Binder design against a plasmid stabilization protein

A histidine in a loop is the landmark of this site, where the starting binder meets it with both backbone and side chains. It belongs to a plasmid stabilization protein from Betaproteobacteria, the target of this 94-residue minibinder. All structures and outcomes here are computed predictions, untested by experiment.

Target sequence: MRVRFLEVARQEIAEAAEYYAAISPKLGQAFKWELRQMLRRVATMPTAWPPAGEGTRKCLMSRFPYLVIYAPLPDEVLVLTVGHQHRQPGYWRDRLAALKQ

Starting binder: SDEKLLKELAKLAKEFYLILSSGKGLTPKLQREIYKILKNMGDLDEVEKILKRRLHKELPPEESKKVDKFVDSVIKDEKYIIEFIKEEEEEEEQ

A model of the two together, with the target as the first chain:
């Protein structure tokens, strides 16, 4: 199943990876690698993770304090956010408009 | 000095209090600011205990689980970063 990202989610990935890369380039690569592996599992089993409401699901990263909110759609997985687990609750809900089109 | 360390801990506790009490949550900017403080601290287990003790005094008892989860998450991330850098340096020096 194909994985697609909202532009804002792409920016969040870049920002998080840059934060870790500024500490160590290899740490930035470790963040991206774990995220890639997580998204491969999501694409393989889109309904395996807990619901986050409104047709979305939430997947916590193992080694980093980040989460992914995504929507399993008929032909793809749409990633709405990749953000710190302690960001403001519900900060991504405005992005649900993308699902109604 | 120990006085400088105590000032940094008080600053960190204040930042955590504002994050937890405001409902705004942790932002990328605050994450960077927290890291700048934490990277200079030597005993993260003691830092964790001090932060939890101070925050439990400042926040309602019903927030205790949220406080613990937040502090645990931040300290765990820093410990992982330190361990990652140590392993990287040891591999480069062989």
């Amino acid at each position: 199943m194909r994985v697609r990202f909202l532009e804002v989610a792409r920016q969040e990935i870049a920002e998080a990876a840059e934060y870790y890369a500024a500490i160590s380039p290899k740490l930035g690569q470790a963040f991206k690698w774990e995220l890639r592996q997580m998204l491969r599992r999501v694409a393989t089993m889109p309904t395996a993770w807990p619901p986050a409401g409104e047709g979305t699901r939430k997947c916590l990263m193992s080694r980093f304090p980040y989460l992914v909110i995504y929507a399993p759609l008929p032909d793809e997985v749409l990633v709405l956010t990749v953000g710190h687990q302690h960001r403001q609750p519900g900060y991504w809900r405005d992005r649900l408009a993308a699902l109604k089109q | 000095s120990d006085e400088k360390l105590l000032k940094e801990l008080a600053k960190l506790a204040k930042e955590f209090y504002l994050i937890l009490s405001s409902g705004k949550g942790l932002t990328p900017k605050l994450q960077r600011e927290i890291y700048k403080i934490l990277k200079n601290m030597g005993d993260l287990d003691e830092v964790e205990k001090i932060l939890k003790r101070r925050l439990h005094k400042e926040l309602p008892p019903e927030e205790s689980k949220k406080v613990d989860k937040f502090v645990d998450s931040v300290i765990k991330d820093e410990k992982y970063i330190i361990e990652f850098i140590k392993e990287e340096e040891e591999e480069e020096e062989q």

The histidine is target H86. Nearby, the binder's second and fourth helices cover a helical surface that includes target Y19, Y20, I23 and L27. Each step makes a substitution in the parent, the best design up to that point.

Following K to R at position 24, the target is predicted to be bound about as well as by the parent. This binder loop residue forms a backbone-to-backbone hydrogen bond with target Q88, whereas arginine only grazes Q88. The swap preserves the positive charge, and the weaker contact has no evident cost. The parent stays.

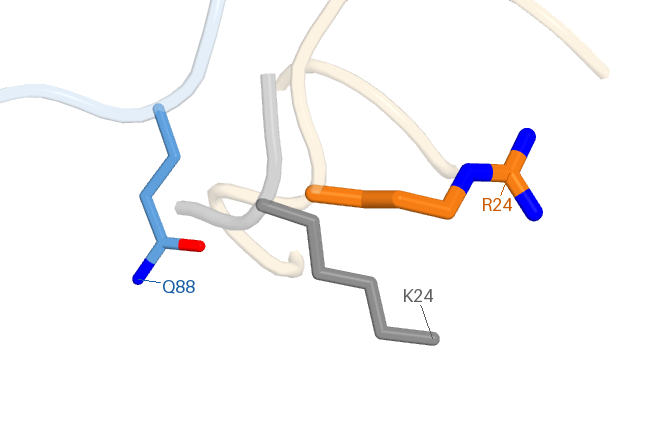
K to R at binder position 24 near target Q88, with the old side chain gray, the new one orange and target residues blue. Each close-up shows one of several predicted models, with close polar atoms joined by dashes; the text counts only contacts that most of the models share.

With Y to E at position 35, the binder is expected to fall far behind the parent. The tyrosine, in the second helix, rests against target Y19 and I23, while the variant cannot be placed reliably. A charged carboxylate is probably a poor replacement for a ring on this nonpolar patch.

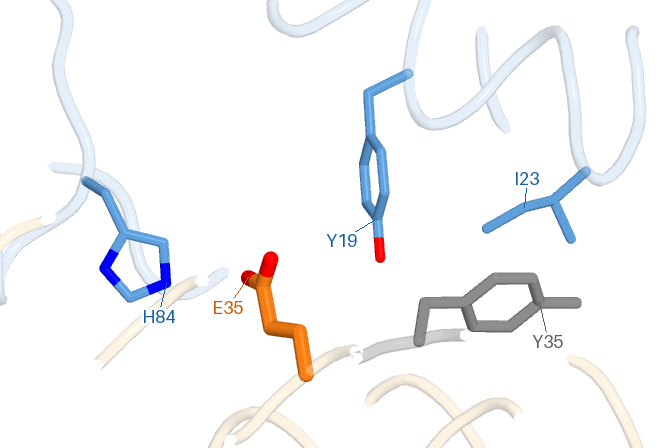
Y to E at binder position 35, overlaid on the parent's pose, with target Y19, I23 and H84.

Next comes R to V at position 32, and predicted affinity worsens. The arginine, also in the second helix, lies against target Y19. No dependable pose emerges for valine, which may be too short to cover the ring.

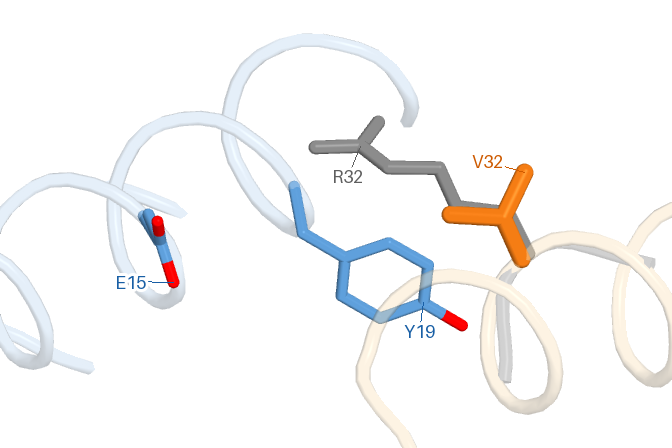
R to V at binder position 32, with target E15 and Y19.

With Y to V introduced at position 35, modelled affinity falls steeply, and the binding mode is uncertain. Valine is nonpolar, so glutamate's charge cannot be the whole story here. Both replacements remove the broad ring, which seems necessary to reach across target Y19 and I23.

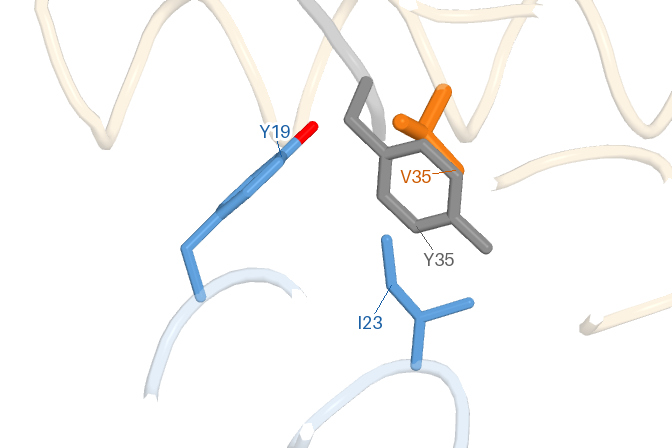
Y to V at binder position 35, overlaid on the parent's pose, with target Y19 and I23.

After E to L at position 88, predicted binding is far weaker than the parent's. This glutamate, late in the fourth helix, hydrogen-bonds to target S24 and leans on K26. Leucine cannot make that bond and may suit the polar surroundings badly, though there is no trustworthy pose to confirm it.

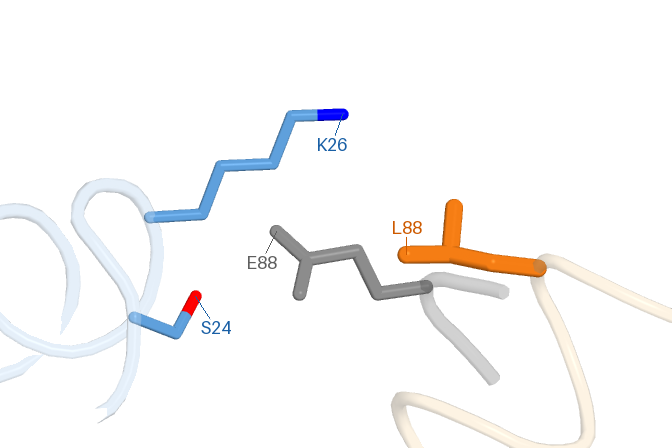
E to L at binder position 88, overlaid on the parent's pose, with target S24 and K26.

Carrying S to N at position 73, the binder is predicted to underperform the parent by a wide margin. The serine, in the fourth helix, hydrogen-bonds to target Q85 and touches H86. The variant's placement is unresolved. Asparagine is polar too, so its extra bulk beside the target loop is a plausible cause.

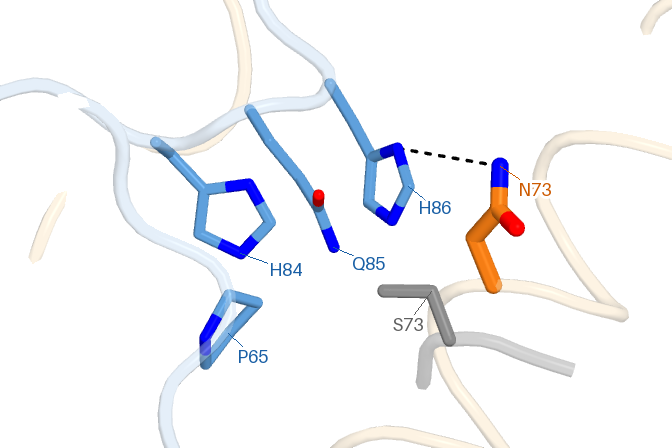
S to N at binder position 73, with target P65, H84, Q85 and H86.

The next substitution is E to S at position 88, and computed affinity is maintained. Serine gives up the bond to target S24 and only brushes K26, but binder E92 gains a salt bridge to that lysine, perhaps compensating. Elsewhere, binder P28 leaves target E15, and binder D77 loses its hydrogen bond to target Y20. Glutamate is therefore replaceable, but the tie leaves the parent in place.

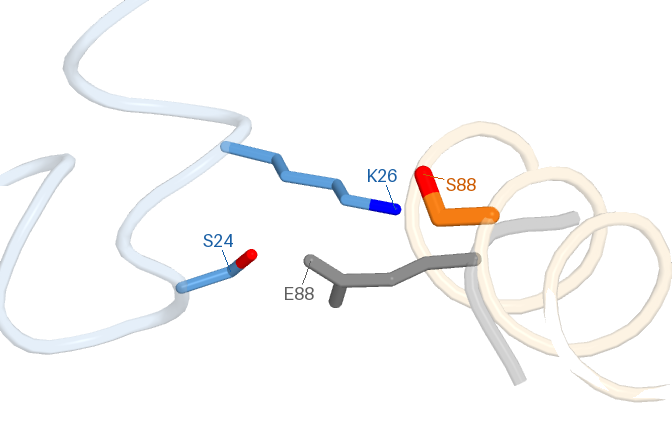
E to S at binder position 88, with target S24 and K26.

With D to K introduced at position 77, predicted affinity drops sharply. The aspartate, midway along the fourth helix, hydrogen-bonds to target Y20 and contacts P65. The lysine variant yields no credible complex. Since the previous step tolerates losing the Y20 bond, lysine's length or reversed charge may matter more than that bond alone.

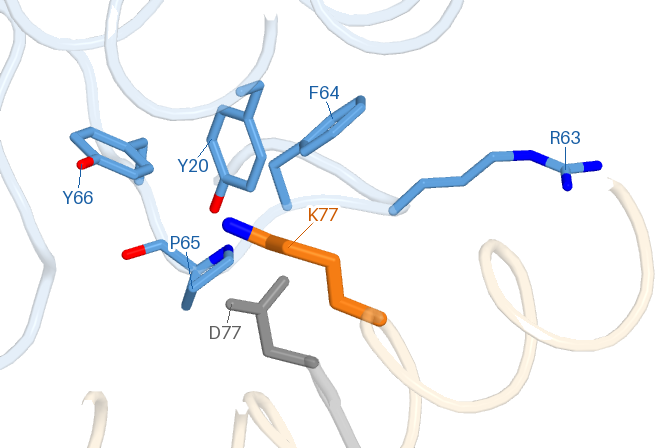
D to K at binder position 77, overlaid on the parent's pose, with target Y20, R63, F64, P65 and Y66.

Following R to I at position 32, the target is expected to be bound less well than by the parent. As with valine, no firm pose replaces arginine's contact with target Y19. Both residues are short, uncharged and branched near the backbone, so reach, charge or helix stability could each be responsible.

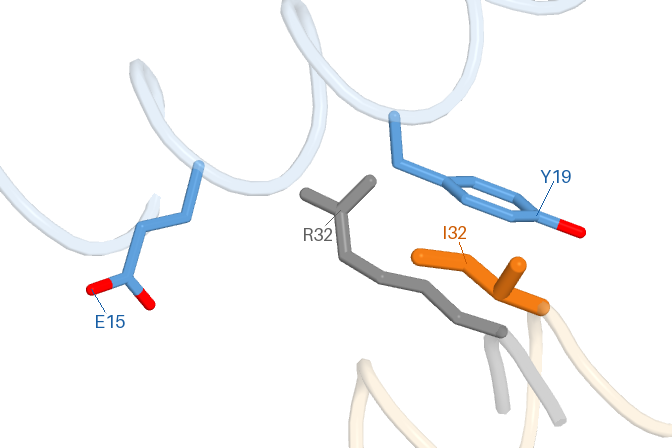
R to I at binder position 32, with target E15 and Y19.

With Y to W at position 80, the binder is predicted to trail the parent. The tyrosine, in the fourth helix, sits against target R63 and F64. Tryptophan remains aromatic, but its position is uncertain, and its larger ring system may not fit.

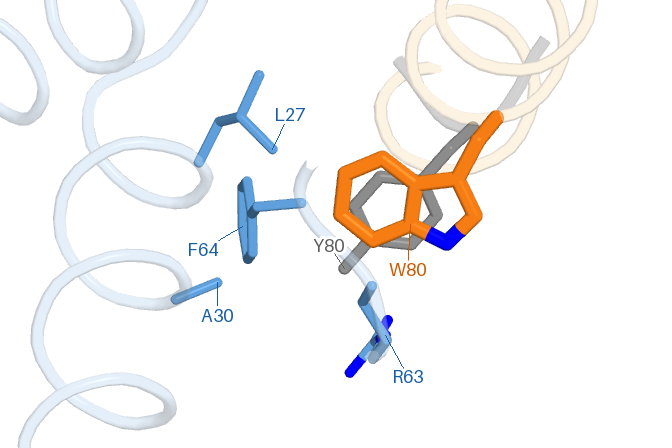
Y to W at binder position 80, with target L27, A30, R63 and F64.

Then comes E to D at position 88, and modelled affinity is much worse, with no reliable pose. Aspartate keeps the charge but has less reach toward target S24 and K26. Neither charge nor length alone explains this position, since the still shorter, neutral serine is tolerated.

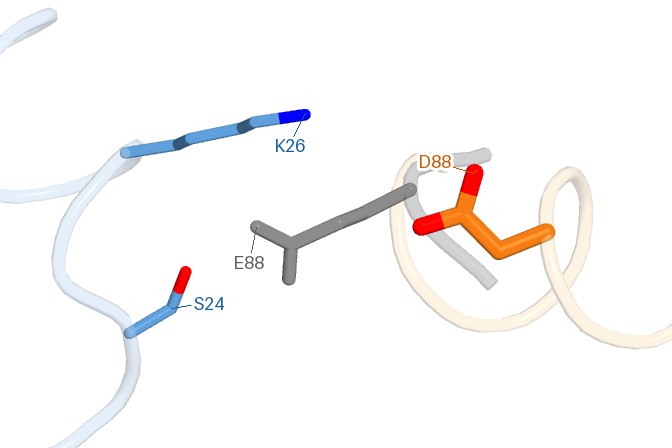
E to D at binder position 88, overlaid on the parent's pose, with target S24 and K26.

With F to V introduced at position 84, predicted affinity rises substantially. The phenylalanine, in the fourth helix, contacts target K26, L27 and A30, and valine keeps K26 and L27 while releasing A30. Binder Y80 now reaches target L27, binder D77 settles against target Y20, and binder R32 forms a salt bridge with target E15. The smaller side chain probably lets the helices seat more closely. This variant becomes the parent.

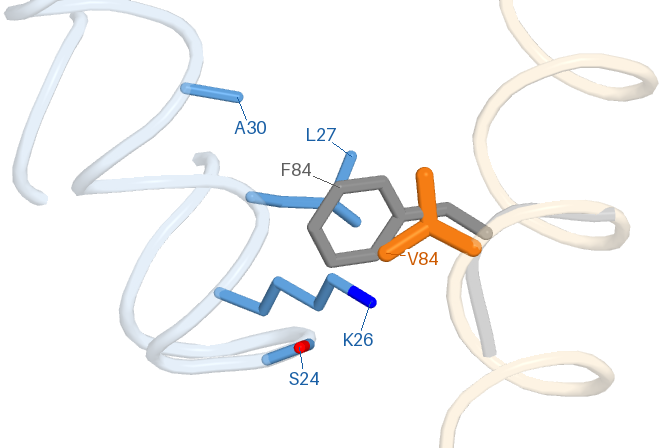
F to V at binder position 84, with target S24, K26, L27 and A30.

After Y to W at position 80 in this new parent, predicted binding is far weaker. The tyrosine now touches target L27 as well as R63 and F64, and the tryptophan variant again lacks a convincing placement. Shrinking binder residue 84 apparently does not make room for a larger ring here.

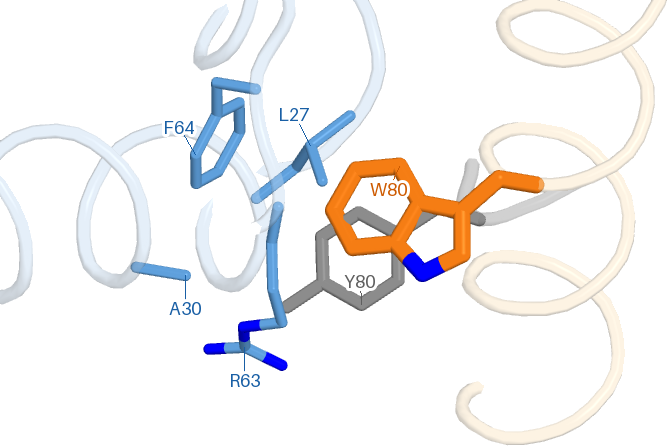
Y to W at binder position 80 in the V84 design, with target L27, A30, R63 and F64.

Carrying S to E at position 73, the binder is expected to lag far behind the parent. Serine's hydrogen bond to target Q85 gives way to a glutamate that bonds to and rests on H86. Meanwhile, binder D77 and I81 both lose contact with target Y20. Together with the asparagine result, this suggests that a larger residue here disturbs the seating of the fourth helix.

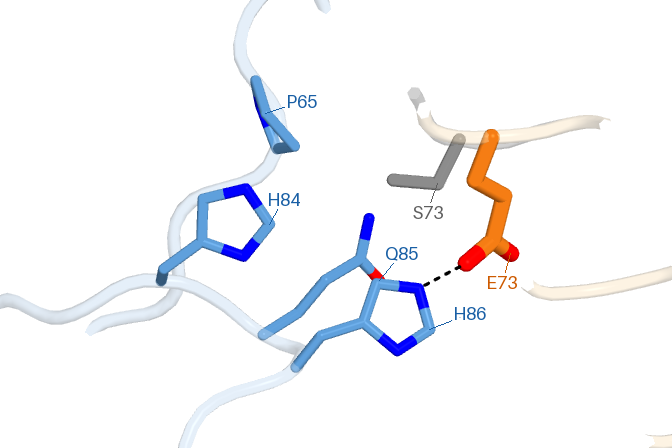
S to E at binder position 73, with target P65, H84, Q85 and H86.

The next substitution is Q to M at position 31, and computed affinity worsens greatly. The glutamine, in the second helix, touches target Y19 and hydrogen-bonds to Y66. Methionine contacts target Y19, Y66 and H84 but forfeits that bond. The salt bridge from binder R32 to target E15 also goes, as do the contacts of binder Y35 with target Y19 and binder I81 with target Y20. The amide likely helps align the interface in a way that nonpolar contact cannot.

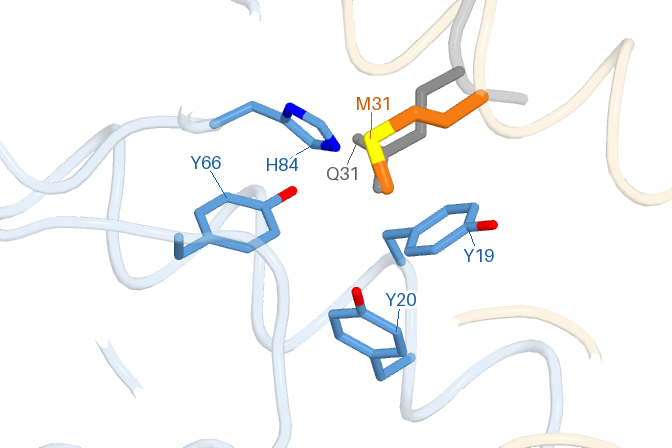
Q to M at binder position 31, with target Y19, Y20, Y66 and H84.

With P to V introduced at position 28, modelled affinity rises. The proline, near the start of the second helix, touches target E15, and valine keeps that contact while adding Y19. Binder L26 releases target H84 and H86, including its backbone hydrogen bond to H86. In its place, binder F16 meets H84 and binder L20 meets both histidines. The gain may come from covering Y19, from a rearrangement allowed by removing the rigid proline, or both. This substitution is kept.

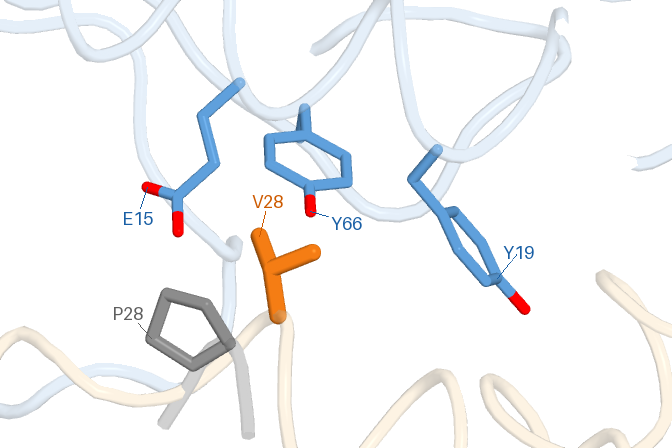
P to V at binder position 28, with target E15, Y19 and Y66.

The best design combines F to V at position 84 with P to V at position 28. It is predicted to bind far better than the starting binder, and its interface is modelled with confidence.

Final binder: SDEKLLKELAKLAKEFYLILSSGKGLTVKLQREIYKILKNMGDLDEVEKILKRRLHKELPPEESKKVDKFVDSVIKDEKYIIEVIKEEEEEEEQ

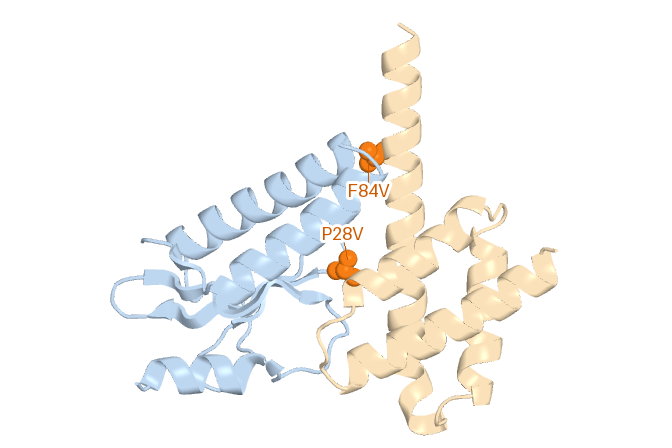
The final complex, with the target pale blue, the binder pale orange and side chains that differ from the start as orange spheres.

The predictions favor covering target Y19 and I23 with valine at binder position 28, arginine at 32 and tyrosine at 35. They also favor polar partners for the target's tyrosine hydroxyls: binder Q31 bonds to Y20 and Y66 in the final model, and binder D77 to Y20. Around target L27, they prefer moderate bulk, with tyrosine at binder position 80 and valine at 84. Target H86 is best met by a small serine at 73, alongside binder L20 and F70, whose roles are untested. Near target S24 and K26, either glutamate or serine serves at 88.

The computed results argue against removing the ring at binder position 35, enlarging 73 or 80, and placing methionine at 31, valine or isoleucine at 32, lysine at 77, or leucine or aspartate at 88.